# A nanobody against holo-[acyl-carrier-protein] synthase

Burying a greasy surface is favorable, but burying a charged group without a partner is costly. This site on holo-[acyl-carrier-protein] synthase from Abyssicoccus albus poses both situations at once: phenylalanines and isoleucines lie among acidic and basic side chains, beside a glycine-rich loop with exposed backbone. The binder is a 113-residue nanobody. All structures and statements about binding here come from computation, not from measurement.

Target sequence: MIVGVGTDITTVSRFERIIEKNARFAAKILTPSELSVYNDKKGMNQLQYLAGRFAVKEAVAKAFGTGIGELNFQHIECLNNELGAPIVNVINNRIDSRYHNLMIHASISHNEDQVVAFVVIEEECVE

Starting nanobody: EVQLVESGGGVVQPGGSLRLSCVASRITFDLLYMAWYRQTPGNQRDWLATISYQGDTYYADSVKGRFTVSRDNAKNTVYLQMNSLRPEDTALYYCRDQINQYWGQGTLVTVSS

Predicted structure:
Amino acid sequence: MIVGVGTDITTVSRFERIIEKNARFAAKILTPSELSVYNDKKGMNQLQYLAGRFAVKEAVAKAFGTGIGELNFQHIECLNNELGAPIVNVINNRIDSRYHNLMIHASISHNEDQVVAFVVIEEECVE
Amino acid sequence: EVQLVESGGGVVQPGGSLRLSCVASRITFDLLYMAWYRQTPGNQRDWLATISYQGDTYYADSVKGRFTVSRDNAKNTVYLQMNSLRPEDTALYYCRDQINQYWGQGTLVTVSS
Repeated sequence: MIVGVGTDITTVSRFERIIEKNARFAAKILTPSELSVYNDKKGMNQLQYLAGRFAVKEAVAKAFGTGIGELNFQHIECLNNELGAPIVNVINNRIDSRYHNLMIHASISHNEDQVVAFVVIEEECVE
Repeated sequence: EVQLVESGGGVVQPGGSLRLSCVASRITFDLLYMAWYRQTPGNQRDWLATISYQGDTYYADSVKGRFTVSRDNAKNTVYLQMNSLRPEDTALYYCRDQINQYWGQGTLVTVSS
């Protein structure tokens, strides 16, 4: 059963200006595992990674109906599987139980300067 | 260093209205992502409302329909319009930067007859 849908679109070049002004910004948005991936990237790929993760986390928060707050950027982790598909998890069992036992599906796309994230949250059906 | 300064608190009768302001200063904000919380003595801070950097708004059920969050990016200011106030809305109200996780000092709202 689908319990939420969220989308977010953001501009990649905005993040270049942000990280120039605030060196700790990426670490505020990215989990330690995501930050490790981010630090191994360079140039536009690095900015696209940061913008993409920001957009995914925004979309997840929208799908839950709360925005970023109790569920914040560090509670949402988006890594990639071996096929390159995004794998999203809520990581922190101290937050509201409604965030547990859900399947989070995400898709990320980008063009020249924009990133789009689309998120569907579903709950296991009771048979 | 980041400073968040709330204002507009005060004493109001039940059914009345107040508008709170939160001015964000000394932050290089390209993303203003702000929330309002409140706290009563002996309790945790309760989330009330969030406004995203794109202007999307979210509300806790307890204030939905009575409170409205808005912002003026030119002034780096976020507002909380509180209508139909009730005695249980009496609390210390805080704004919070949801990205950098900074809190303001709070502004007191008292609703009593």

Residues are numbered sequentially along each chain, without an antibody numbering scheme. Every mutation is in the nanobody, and each variant is built on and compared with the current lead, initially the starting design.

## The helical patch and the charged residues beside it

Variant 1 changes Leu31 to Ile in CDR1, and predicted affinity is lower. Leucine packs against target Arg14, Ile18, Phe25 and Phe54, while isoleucine keeps only Ile18 and Phe25. Branching closer to the backbone may fit this helical patch less well here, and a few new contacts elsewhere do not compensate.

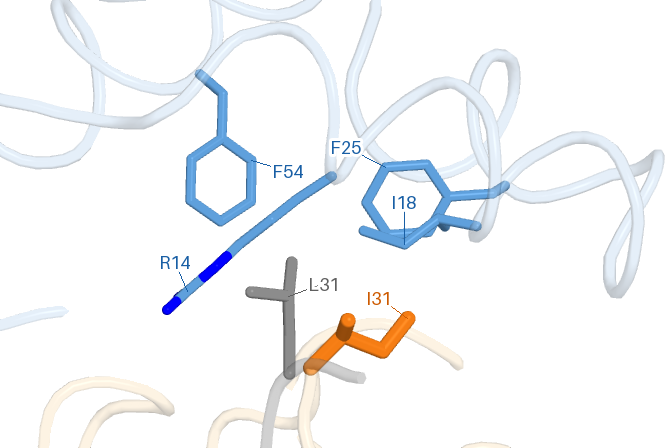
Leu31 to Ile near target Arg14, Ile18, Phe25 and Phe54, with the old side chain gray, the new one orange and target residues blue. Only one of the repeated predictions is pictured each time, with dashes for its possible hydrogen bonds; a bond that most other predictions lack is treated as absent in the text.

Variant 2 combines Tyr53 to Phe with Asp56 to Gly, both in CDR2, and is inferior by the score. Without its hydroxyl, residue 53 loses hydrogen bonds to target Asp8 and Thr10, though it still packs on target Phe54. Glycine gives up the salt bridge to target Lys62. Either polar loss could be responsible.

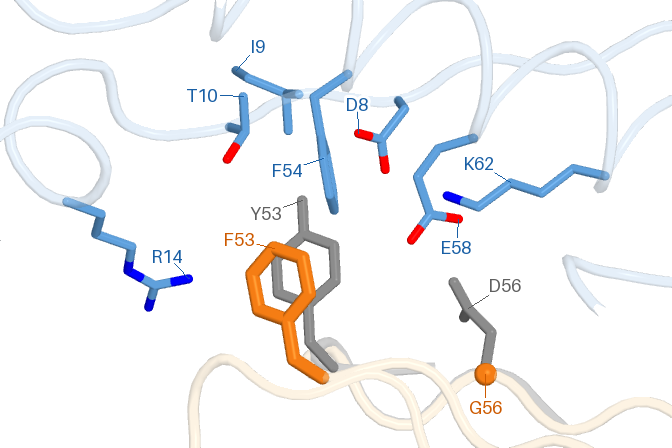
Tyr53 to Phe and Asp56 to Gly, with target Asp8, Thr10, Phe54 and Lys62.

Variant 3 pairs Leu31 to Ile with Ser52 to Asn in CDR2, and predicted affinity is higher. Ile31 now touches only target Ile18. Serine had no steady contact, but the longer asparagine packs against target Glu58 and hydrogen-bonds to it. Since Ile31 alone was a setback, the gain probably comes from the amide partnering that acid. Both mutations enter the current lead.

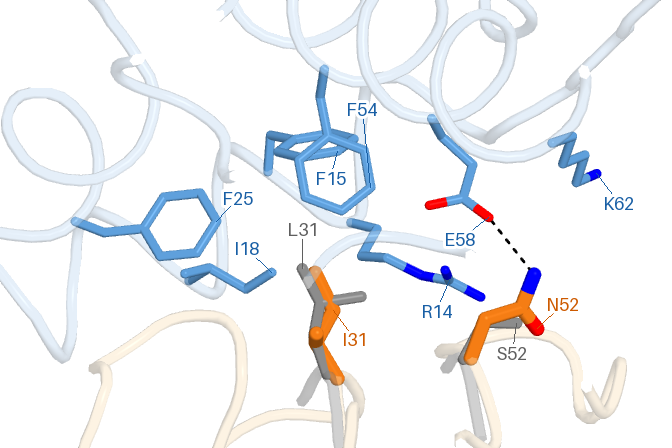
Leu31 to Ile and Ser52 to Asn, with target Ile18, Phe54 and Glu58.

With Tyr53 to Trp and Tyr58 to Asp, variant 4 has far lower predicted affinity. Tryptophan packs among target Phe15, Ile18, Phe25 and Phe54, abandoning tyrosine's hydrogen bond to target Asp8. Asp58 keeps none of the old ring's packing on target Lys62, Thr66 and Gly67. The pose shifts and binder Asn52 loses target Glu58, so the new hydrophobic contacts seem a poor trade.

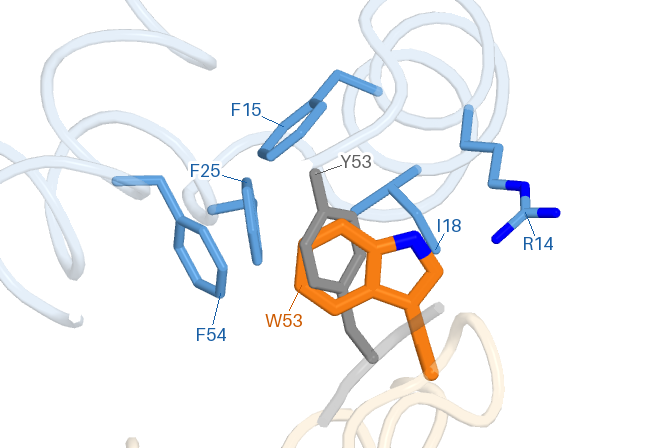
Tyr53 to Trp near target Phe15, Ile18, Phe25 and Phe54, with the old binder laid onto the new pose.

Variant 5 carries Phe29 to Met, Asp30 to Asn and Thr50 to Asn, and is far inferior by the score. In CDR1, methionine packs on target Asn22, which phenylalanine only grazed, but neutral Asn30 loses the salt bridge to target Arg17. In CDR2, Asn50 gains a hydrogen bond to the backbone of target Ile68, while binder Tyr53 loses its bond to target Asp8. The blame cannot be assigned to one mutation.

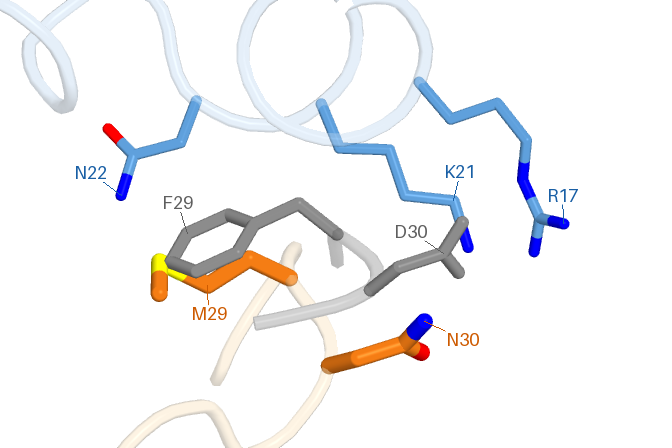
Phe29 to Met and Asp30 to Asn near target Arg17, Lys21 and Asn22, with the old binder laid onto the new pose.

Predicted affinity is also far lower for variant 6, which makes Tyr33 to Ser, Tyr53 to Phe and Tyr58 to Asn. Ser33, in CDR1, loses tyrosine's hydrogen bonds and packing with target Glu58 and Ile68. Phe53 leaves target Asp8 for the helical patch, and Asn58 retains only target Lys62. The pose shifts, plausibly because so much packing and hydrogen bonding disappears together.

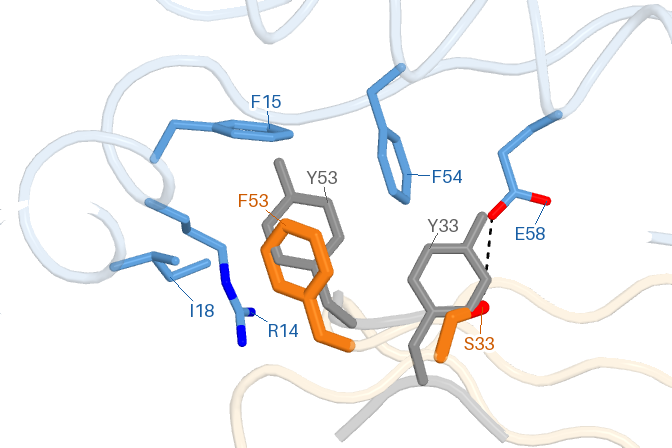
Tyr53 to Phe and Tyr33 to Ser near target Phe15, Ile18, Phe54 and Glu58, with the old binder laid onto the new pose.

## The helical rim and the strand edge

Variant 7, Thr28 to Asp in CDR1, is inferior by the score. Threonine hardly meets target Lys21, whereas aspartate forms a salt bridge with it; elsewhere, binder Gln98 stops packing on target Ile68. The contacts do not clearly explain the result, although ion pairs at an interface's edge often gain little because water competes for both partners.

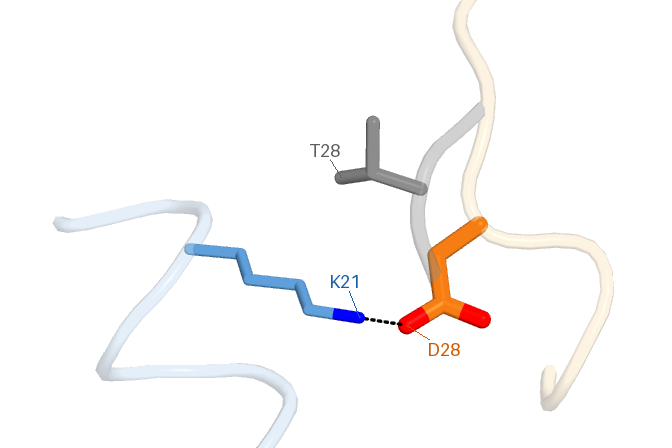
Thr28 to Asp beside target Lys21.

Asp30 to Tyr and Gln54 to Trp give variant 8 far lower predicted affinity. In the current lead, Asp30 pairs with target Arg17, and Gln54 in CDR2 hydrogen-bonds to the backbone of target Ile9, on a strand. The large rings may be hard to accommodate, but the variant has no reliable docked structure in which to check.

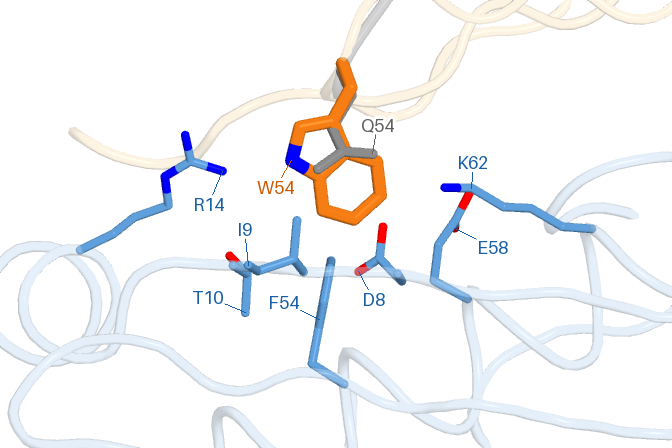
Gln54 to Trp near target Asp8, Ile9 and Thr10, with the variant laid onto the earlier design's pose.

Variant 9 introduces Ile31 to Gln, Thr50 to Asn and Gln54 to His, and is far inferior by the score. Gln31 keeps target Ile18 and adds a hydrogen bond to target Arg14. Asn50 bonds to the backbone of target Thr66 and Ile68, and His54 preserves the bond to target Ile9. However, binder Tyr53 loses target Asp8 and Thr10, and binder Asn52 stops packing on target Glu58. The new bonds may come at the expense of better ones.

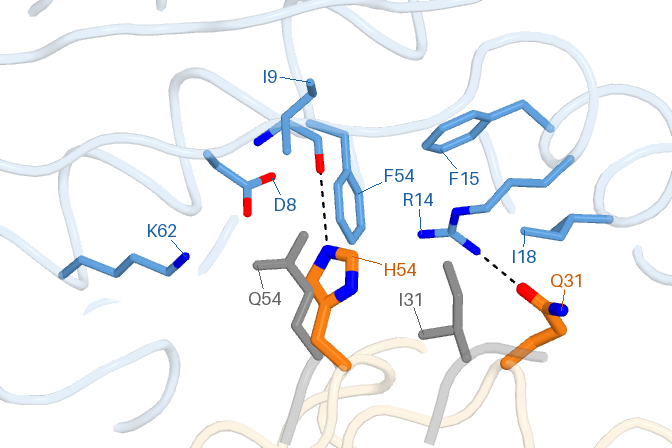
Gln54 to His and Ile31 to Gln, with target Ile9, Arg14 and Ile18.

## CDR1, from the glycine-rich loop to the helical rim

Variant 10 changes Tyr33 to His, and predicted affinity is lower. Histidine keeps the hydrogen bond to target Glu58 and packs on target Ile68 and Phe73, but loses tyrosine's packing on Glu58 and its bond to the Ile68 backbone. Binder Asp56 also ends up near target Glu58, which may add repulsion.

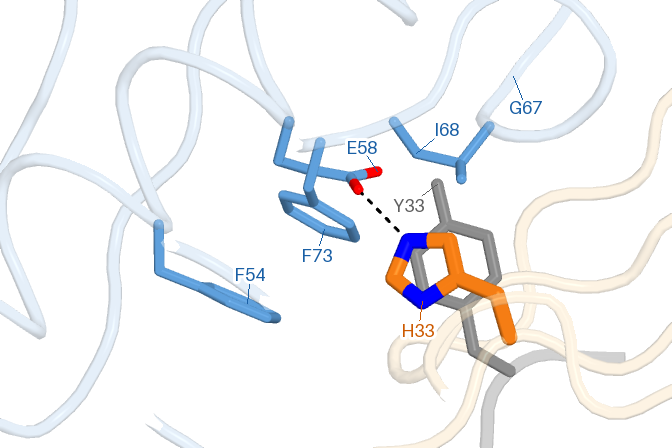
Tyr33 to His, with target Glu58, Ile68 and Phe73.

Variant 11 changes Tyr33 to Pro, and predicted affinity is higher. Proline gives up both of tyrosine's hydrogen bonds and packs on target Ile68 and Phe73. Binder Ile31 gains target Phe15, framework Trp47 reaches target Gly69, and binder Thr50 bonds to the target Ile68 backbone. Histidine touched the same two hydrophobic residues, so proline's advantage may lie in a compact, rigid ring that lets its neighbors settle. Pro33 joins the current lead.

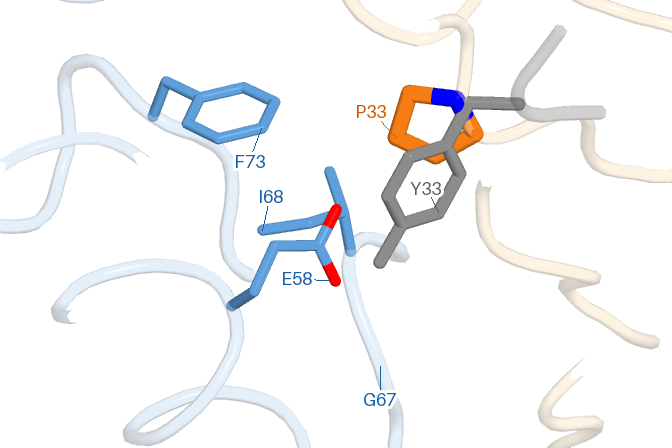
Tyr33 to Pro, with target Glu58, Ile68 and Phe73.

Variant 12 brings together Thr28 to Asp, Leu32 to Thr and, in CDR3, Gln101 to Ala, and is superior by the score. Asp28 now hydrogen-bonds to target Asn22. Residue 32 has no steady contact before or after, and Ala101 drops a faint touch on target Asn72. Binder Trp47 and Thr50 lose their new loop contacts. The gain has no clear source, especially as Asp28 alone was unfavorable earlier. All three mutations are carried forward.

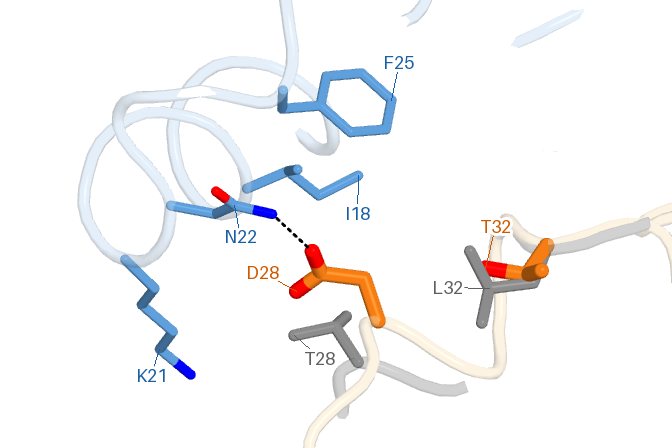
Thr28 to Asp and Leu32 to Thr, with target Ile18, Lys21, Asn22 and Phe25.

For variant 13, with Asp28 to Tyr, Asp30 to Ala and Ile31 to Arg, predicted affinity is far lower. In the current lead, Asp28 bonds to target Asn22, Asp30 only brushes target Arg14, and Ile31 packs on target Arg14, Phe15, Ile18, Phe25 and Phe54. A positive charge would plausibly suit that patch poorly, but the variant's placement is too uncertain to tell.

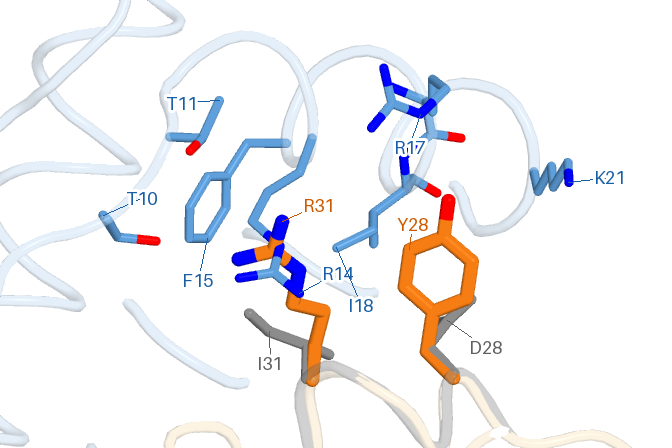
Ile31 to Arg and Asp28 to Tyr near target Arg14, Phe15, Ile18 and Lys21, with the variant laid onto the earlier design's pose.

## CDR2 and the surrounding contacts

Variant 14, Thr50 to Arg, is inferior by the score. Threonine sits lightly against the target loop, while arginine bonds to the backbone of target Gly65 and Gly69 and packs on target Leu71. Its bulk appears to disturb other contacts: binder Asn52 loses target Glu58, Pro33 loses target Ile68, and Asp28 loses target Asn22.

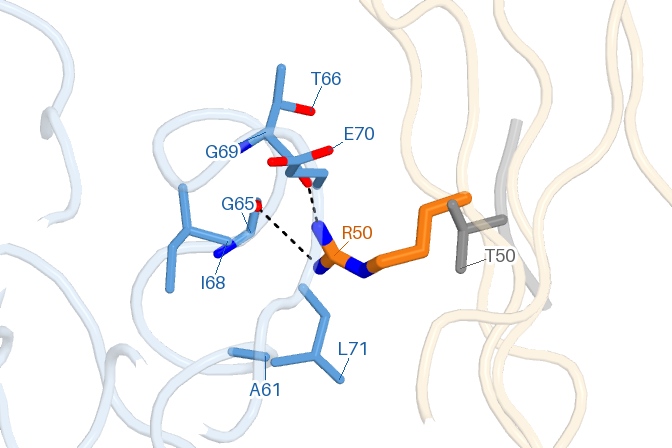
Thr50 to Arg, with target Gly65, Ile68, Gly69 and Leu71.

Asn52 to Leu leaves variant 15 with far lower predicted affinity. Leucine is similar in size and packs on target Lys62 and Ile68, but it cannot hydrogen-bond to target Glu58. Binder Tyr53 also loses target Asp8. Together with variant 3, this suggests that position 52 needs a donor long enough to reach the carboxylate.

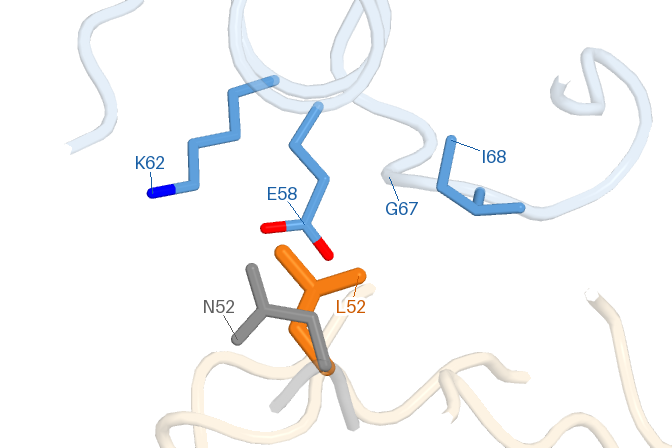
Asn52 to Leu, with target Glu58, Lys62 and Ile68.

Variant 16 makes Ile31 to Gln, Tyr53 to Leu and Tyr58 to Arg, and is far inferior by the score. It replaces the side chains covering the target's helical patch, its Asp8 and Thr10, and its Lys62 and adjoining loop. No dependable binding arrangement emerges, perhaps because all three supports change at once.

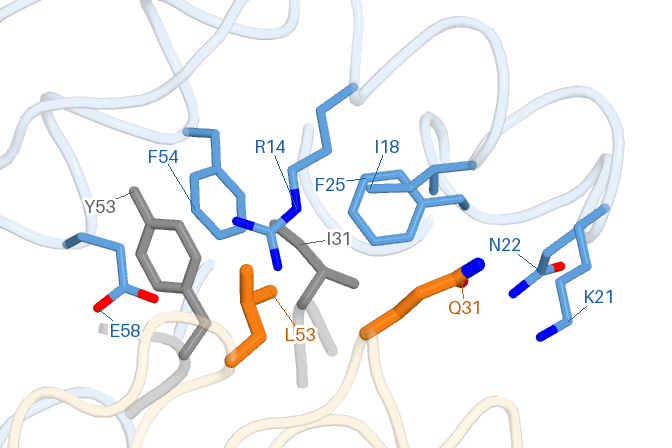
Tyr53 to Leu and Ile31 to Gln, with target Arg14, Ile18, Phe54 and Glu58.

In variant 17, Asp28 to Ile and Thr50 to Phe make predicted affinity far lower. Ile28 trades the hydrogen bond to target Asn22 for packing on it and target Phe25, and Phe50 reaches target Ala61. Meanwhile, binder Pro33 loses its packing on target Ile68, and binder Gln98 loses its bond to that residue's backbone. As with arginine, bulk at position 50 may crowd the loop, though its effect is not isolated here.

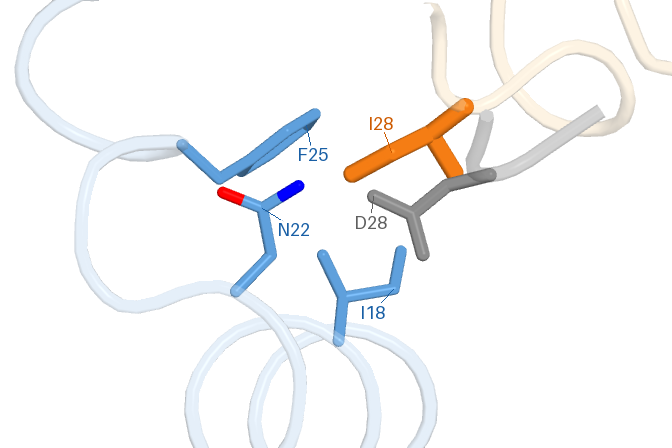
Asp28 to Ile, with target Ile18, Asn22 and Phe25.

## What the target asks of a binder

The best design overall is variant 12, with a confidently modelled interface and far higher predicted affinity than the start. It carries Thr28 to Asp, Leu31 to Ile, Leu32 to Thr, Tyr33 to Pro, Ser52 to Asn and Gln101 to Ala.

Final nanobody: EVQLVESGGGVVQPGGSLRLSCVASRIDFDITPMAWYRQTPGNQRDWLATINYQGDTYYADSVKGRFTVSRDNAKNTVYLQMNSLRPEDTALYYCRDQINAYWGQGTLVTVSS

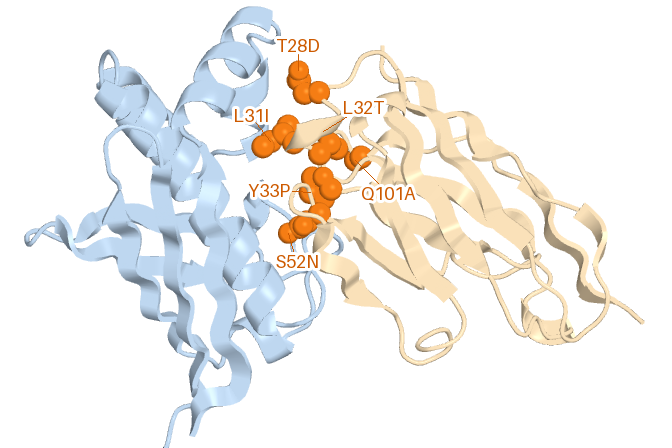
The whole final complex, with the target pale blue, the binder pale orange and side chains that differ from the start as orange spheres.

The predictions favor compact nonpolar side chains against the target's hydrophobic surfaces: an aliphatic residue at binder position 31 for the patch around target Ile18 and Phe25, and proline at 33 for target Ile68 and Phe73. In CDR2, they favor polar partners for the target's charges: Asn52 for target Glu58, Tyr53 for target Asp8 and Thr10, and Asp56 for target Lys62, with binder Tyr58 lying along the loop. Support for the last three comes only from combined mutations.

Binder Gln54 and Gln98 bond to target backbone, while binder Ile99 and Asn100, never varied, engage the region around target Lys28. Binder Asp28 bonds to target Asn22, but its value is uncertain.

The predictions argue against bulk at binder position 50, leucine at 52 and, less directly, polar or charged residues at 31. Above all, they disfavor new contacts that cost CDR2 its hydrogen bonds to target Asp8 and Glu58.